The surface that this nanobody covered, on a nuclear transport factor 2 family protein from an unclassified Rhodoblastus, was a largely nonpolar patch where a loop and a short piece of strand lie beside a helix. Nothing was measured in a laboratory: the structures were predicted, and each effect was judged from a computed score.

Target sequence: MQSDDALHRLGAVDREMIEHRLRTIFERRAEGDIPGMLEYAAEDILYSTRGNWTLYPFVQTVRGKEAVRKILATVDVMYENFGSNIHELVIDGDRAALHRTSHLRNRGTGERIAIDVCDFARFRDGLIVEFAEYPDSAALMR

Starting nanobody: DVQLVESGGGLVQPGGSLRLSCAASESLSNIVVLAWYRQGPGEQRELVAVILLDDFAKYADSVKGRFTISRDNAKNMVYLLMSNLRPEDTAVYYCNRFLQEPWGQGTQVTVSS

Residues are numbered sequentially along each chain, not by an antibody scheme. In the starting model, the binder's CDR1 set Val32 against target Phe58 and Val77, and Val33 against target Pro57. Framework Leu47 and the CDR2 residues Val50 and Lys58 gathered around the target's Trp53, while binder Leu52 met target Phe58 and binder Phe56 met target Gln60. From CDR3, Phe98 lay along the target loop from Thr54 to Pro57, and Leu99 reached target Met141. Each round made replacements in the best design so far, the incumbent, and was compared with it.

Round 1 tried L52T+F98V, and predicted binding was much weaker. Binder Leu52 had rested on the target's Phe58, and binder Phe98 had spanned four residues of the target loop. The variant had no reliable pose. Both new side chains are shorter and branch close to the backbone, so lost nonpolar contact was a plausible cause, although the two effects could not be separated.

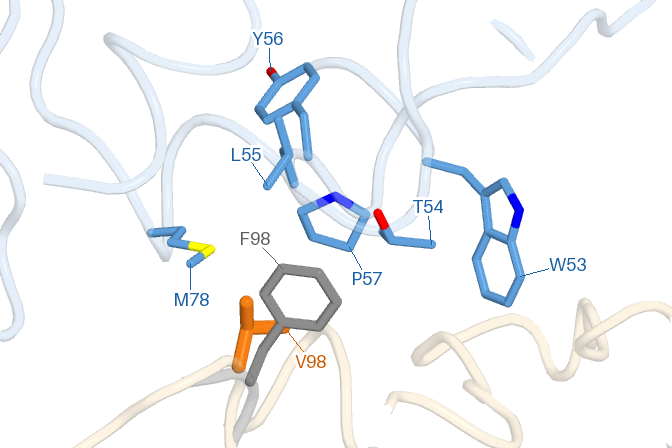
F98V laid onto the earlier pose near target Thr54, Leu55, Tyr56 and Pro57, with the old side chain gray, the new one orange and target residues blue. The close-ups each come from a single predicted structure, whose polar contacts are dashed; the description keeps to bonds found in a majority of the models.

In round 2, V32I+L52A was computed to be highly unfavorable, and the model could not place the binder with confidence. Isoleucine added a carbon where binder Val32 met the target's Phe58 and Val77, while alanine removed most of the side chain with which binder Leu52 had touched that same Phe58. Crowding, a gap or both may have been responsible.

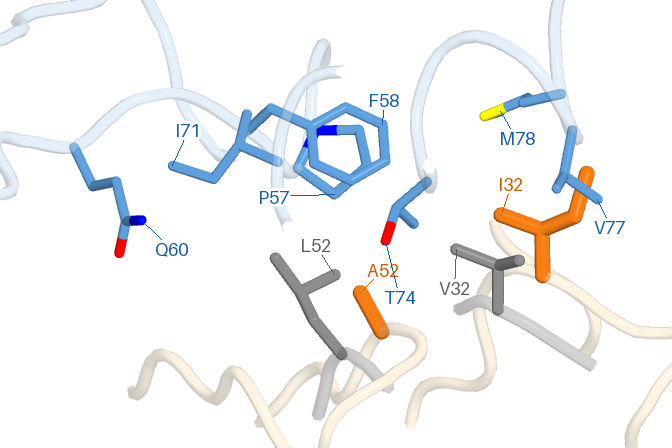
V32I+L52A shown with target Phe58, Val77 and neighboring residues.

Round 3 made the single replacement L99H, which was predicted to be helpful. The binder's Leu99 had only leaned on target Met141. Histidine kept that contact and added a hydrogen bond to the backbone of target Thr54. Its ring offers both a packing surface and polar nitrogens, which probably suited a spot between a methionine and accessible backbone. This design became the incumbent.

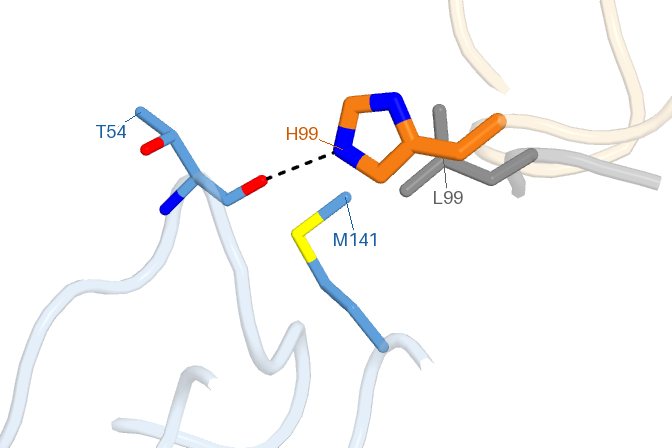
L99H shown with target Thr54 and Met141.

K58M+Y59L, in round 4, was inferior by the score. Binder Lys58 had lain against the target's Trp53, which binder Tyr59 only grazed. In the variant, binder Met58 lay instead against target Phe58 and Gln60, and the backbone of binder Leu59 formed a hydrogen bond with that glutamine. The whole pose shifted. Binder Leu47 and Leu52 found new contacts, but Val32 lost target Phe58, Val33 lost target Pro57 and Leu47 lost target Thr54. The new contacts apparently did not repay the loss of the old ones, and the pair was dropped.

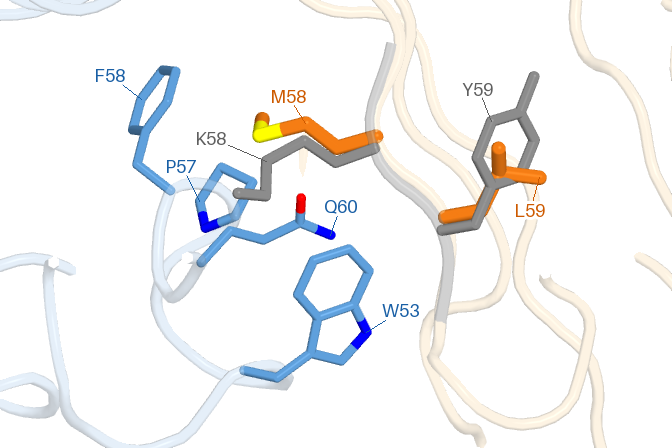
K58M+Y59L near target Trp53, Pro57, Phe58 and Gln60, with the old binder laid onto the new pose.

Round 5 combined V33Y+H99G and was predicted to be very harmful. In the incumbent, binder Val33 sat against the target's Pro57 and Met78. Tyrosine brought a large ring and a hydroxyl to that nonpolar spot, while glycine removed the side chain that had reached target Thr54 and Met141. No dependable pose emerged, and either replacement could have caused the loss.

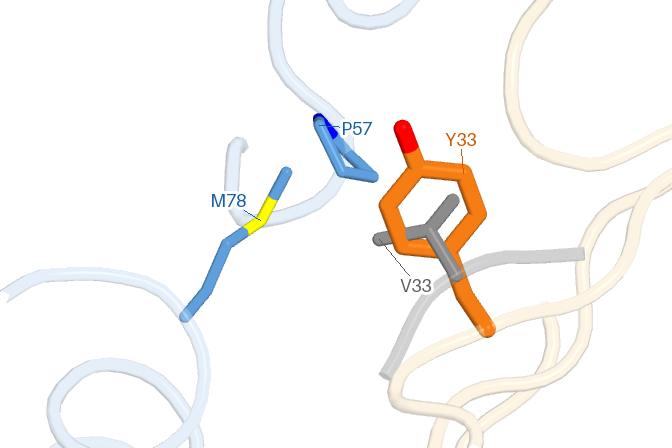
V33Y shown with target Pro57 and Met78.

With L52W in round 6, predicted binding was sharply reduced. Binder Leu52 had fitted against the target's Pro57 and Phe58, whereas the tryptophan variant could not be positioned reliably. Since this was the only change, extra nonpolar bulk was evidently not enough here. The broad, rigid indole was probably the wrong shape for the space.

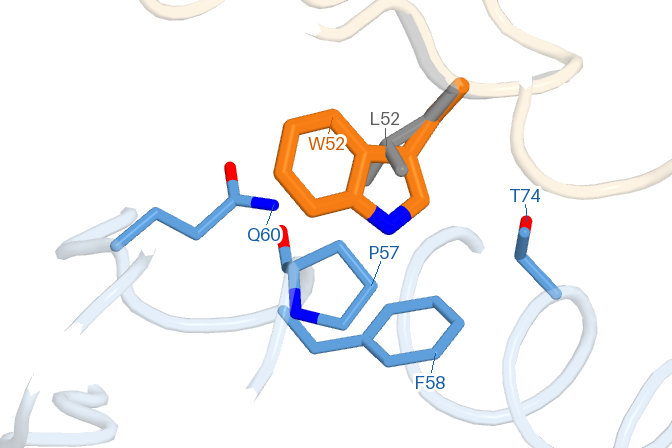
L52W laid onto the earlier pose beside target Pro57, Phe58, Gln60 and Thr74.

Round 7 introduced L52R+K58Q, and predicted binding was much stronger. Where leucine had offered only nonpolar contact, binder Arg52 still lay against the target's Phe58 and also formed hydrogen bonds to target Gln60 and the backbone of target Pro57. Arginine can do both jobs because its long chain ends in a flat group with several hydrogen bond donors. Binder Gln58 touched target Trp53, as lysine had. The new bonds made arginine the likelier source of the gain, but neither replacement was tested alone. Both entered the incumbent.

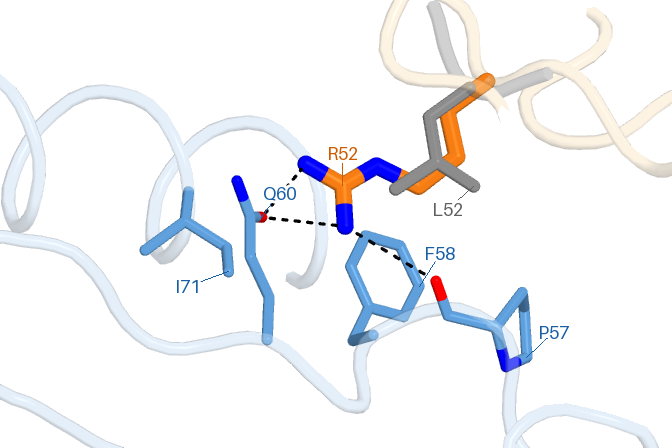
L52R shown with target Pro57, Phe58, Gln60 and Ile71.

In round 8, D54N was computed to be strongly unfavorable, leaving no trustworthy pose. The binder's Asp54 had sat against Lys70 on the target helix. Asparagine is nearly the same size as aspartate but carries no charge, so the result suggested that attraction to the lysine mattered, even though the modelled contact was not a defined salt bridge.

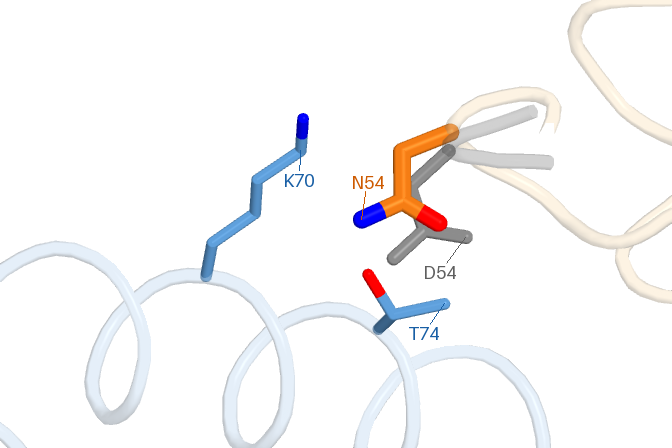
D54N laid onto the earlier pose near target Lys70 and Thr74.

Round 9 tested R52I+F56Y+Y59I, which was far inferior by the score. Binder Ile52 touched the target's Pro57 and Phe58 but could make neither of arginine's hydrogen bonds. Binder Tyr56 kept phenylalanine's contact with target Gln60 and extended to target Val62 and Ile71, and binder Leu53 picked up target Thr74. Binder position 59 still only brushed target Trp53. The additional packing did not rescue the design, and the missing hydrogen bonds were the most plausible explanation.

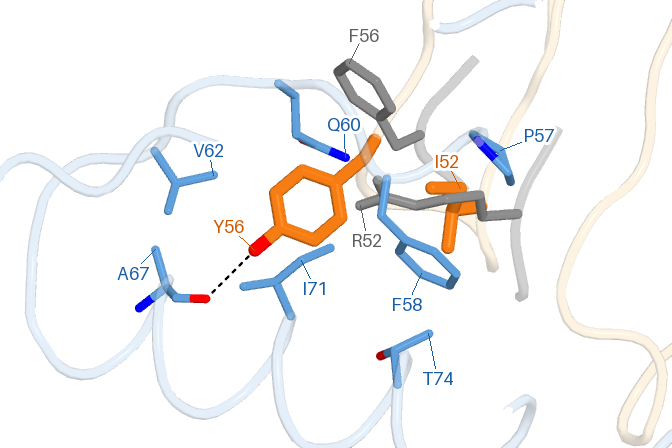
R52I+F56Y shown with target Pro57, Phe58, Gln60, Val62 and Ile71.

D54S+F56Y followed in round 10, and predicted binding was far weaker, with no convincing placement of the binder. Serine removed the negative charge next to the target's Lys70, and tyrosine added a hydroxyl to the ring that had met target Gln60. The result agreed with the charge argument from round 8, though it did not isolate the serine.

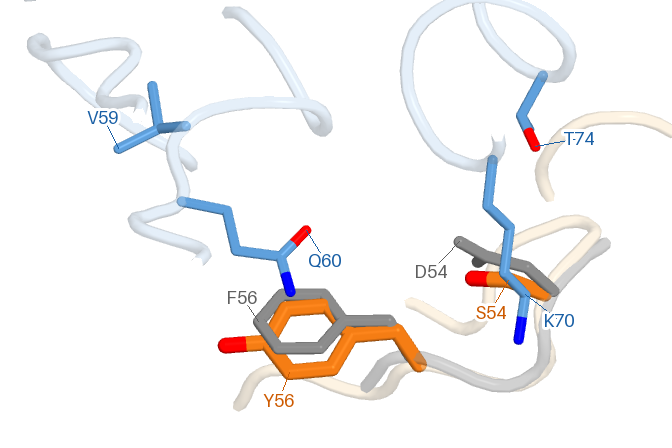
D54S+F56Y laid onto the earlier pose near target Val59, Gln60, Lys70 and Thr74.

In round 11, R52H was predicted to be severely harmful, and the complex had no well-defined pose. Histidine can form hydrogen bonds, but it is shorter than arginine and usually neutral. It probably could not reach both the target's Pro57 backbone and Gln60 while lying against target Phe58.

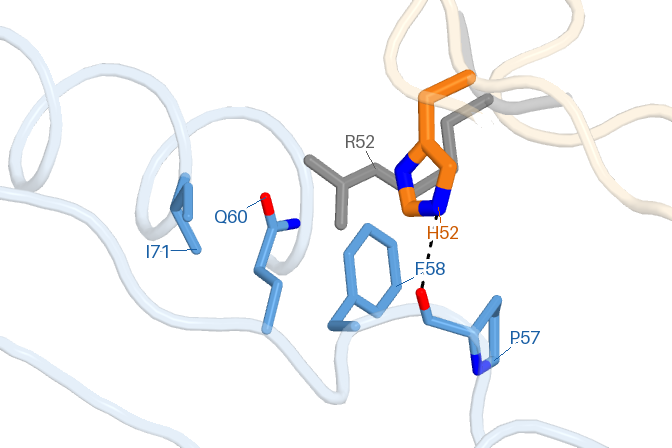
R52H shown with target Pro57, Phe58 and Gln60.

Round 12 brought V33F+F56Y+Y59V, and predicted binding was improved. Binder Phe33 retained valine's contacts with the target's Pro57 and Met78 and added target Phe58, as might be expected of a larger hydrocarbon side chain in a nonpolar patch. Binder Tyr56 stayed on target Gln60, and binder Val59 remained only marginally in touch with target Trp53. Elsewhere, binder Val50 gained target Pro57 and binder Leu53 gained target Val77, while binder His99 lost its hydrogen bond to target Thr54. Fuller packing may have outweighed that loss, but no single replacement could be credited. All three were carried forward, which also showed that Tyr56, present in two earlier losing variants, could be accommodated.

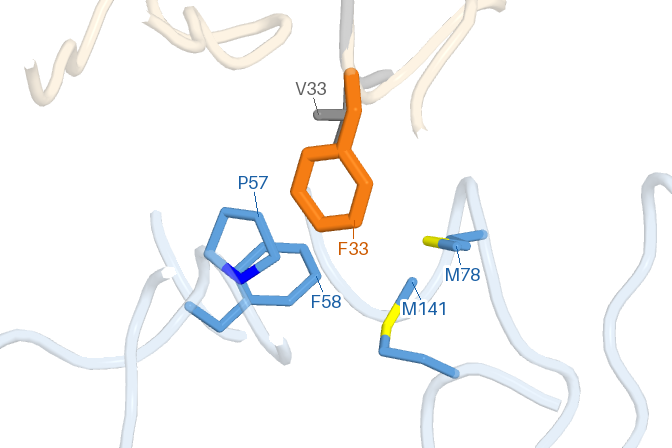
V33F shown with target Pro57, Phe58 and Met78.

R52K, in round 13, was computed to be very unfavorable. Binder Lys52 kept the positive charge, the contact with target Phe58 and the hydrogen bonds to target Pro57 and Gln60. Binder Gln58 even gained a hydrogen bond to the backbone of target Val59. The contacts therefore did not explain the result. Arginine's flat end group may fit in a way that lysine's amine cannot, but that remained conjecture.

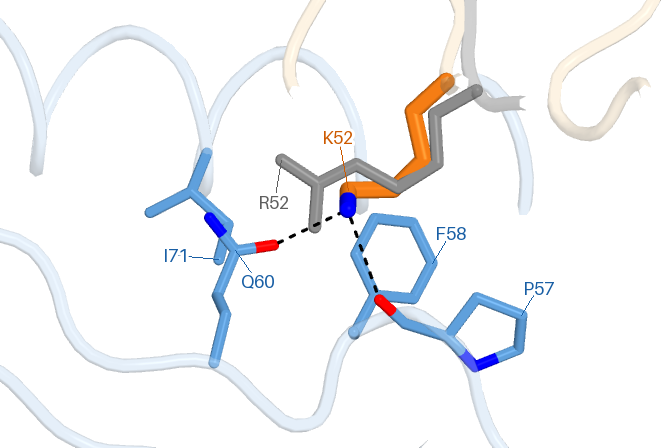
R52K shown with target Pro57, Phe58 and Gln60.

Round 14 applied V32F+F33Y+D54S, and predicted binding was greatly reduced. Binder Val32 had nestled among the target's Phe58, Val77 and Met78, where a ring might not fit. Tyrosine at binder position 33 added a hydroxyl near target Pro57, Phe58 and Met78, and serine again removed the charge beside target Lys70. Without a reliable pose, these three possible causes could not be distinguished.

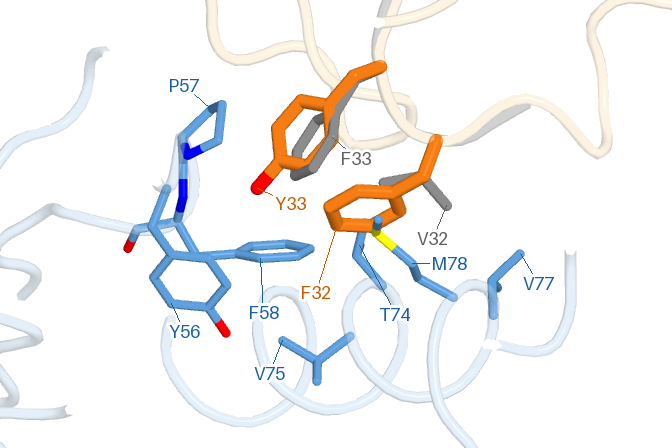
V32F+F33Y laid onto the earlier pose near target Pro57, Phe58, Val77 and Met78.

In round 15, F98Y was inferior by the score. Binder Phe98 had rested on the target's Leu55 and Pro57. Tyrosine kept the proline, reached target Met141 and formed a hydrogen bond to the backbone of target Thr54, but lost the leucine. The new bond may not have paid for that loss and for taking the hydroxyl out of water, so phenylalanine stayed.

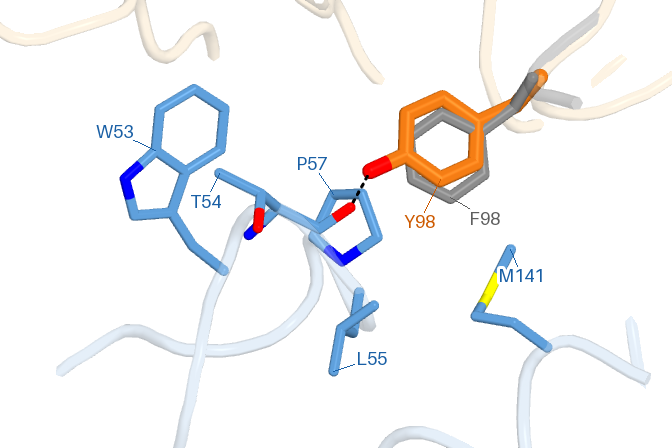
F98Y shown with target Thr54, Leu55, Pro57 and Met141.

Round 16 tried F33V+R52V+D54N, which was predicted to be highly harmful. Binder Val33 kept only target Met78 of phenylalanine's three partners. Binder Val52 lay against target Thr74 and Met78 instead of the loop, and binder Asn54 had no lasting contact with the target. Binder Val32 also lost target Phe58. Binder Tyr56 took over arginine's contacts, touching target Phe58 and forming hydrogen bonds to target Gln60 and the Pro57 backbone, but this did not compensate for the combined changes.

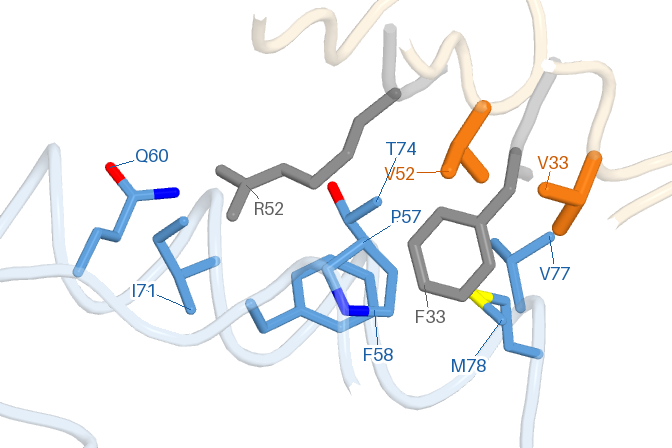
F33V+R52V shown with target Pro57, Phe58, Gln60, Thr74 and Met78.

The best design overall was the incumbent from round 12, carrying V33F+L52R+F56Y+K58Q+Y59V+L99H. Its interface was modelled with confidence, and its predicted binding was much stronger than that of the starting nanobody.

Final nanobody: DVQLVESGGGLVQPGGSLRLSCAASESLSNIVFLAWYRQGPGEQRELVAVIRLDDYAQVADSVKGRFTISRDNAKNMVYLLMSNLRPEDTAVYYCNRFHQEPWGQGTQVTVSS

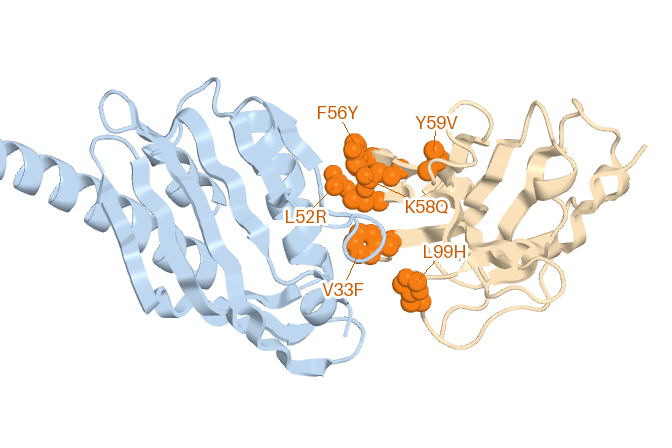
The whole final complex, with the target pale blue, the binder pale orange and the side chains that differ from the start as orange spheres.

For this target, the predictions favored nonpolar packing around its Pro57, Phe58, Val77 and Met78, supported by a few specific polar residues. On the binder, that meant valine at 32, phenylalanine at 33 and leucine at 53, with Phe98 covering target Leu55 and Pro57. The clearest preferences were arginine at binder position 52, facing target Gln60 and the Pro57 backbone, and aspartate at binder position 54, beside target Lys70. Binder Leu47, Val50 and Gln58 covered target Trp53, and binder Tyr56 rested on target Gln60. Histidine was preferred to leucine at binder position 99, although its hydrogen bond did not persist, and position 59 offered little direct contact.

The predictions argued against tryptophan, histidine or even lysine at binder position 52, against neutralizing position 54, and against a hydroxyl on the ring at 98. Larger residues at 32 and tyrosine at 33 appeared only in losing combinations, so the evidence against them was less direct. Throughout, an added contact or hydrogen bond was no guarantee of stronger predicted binding.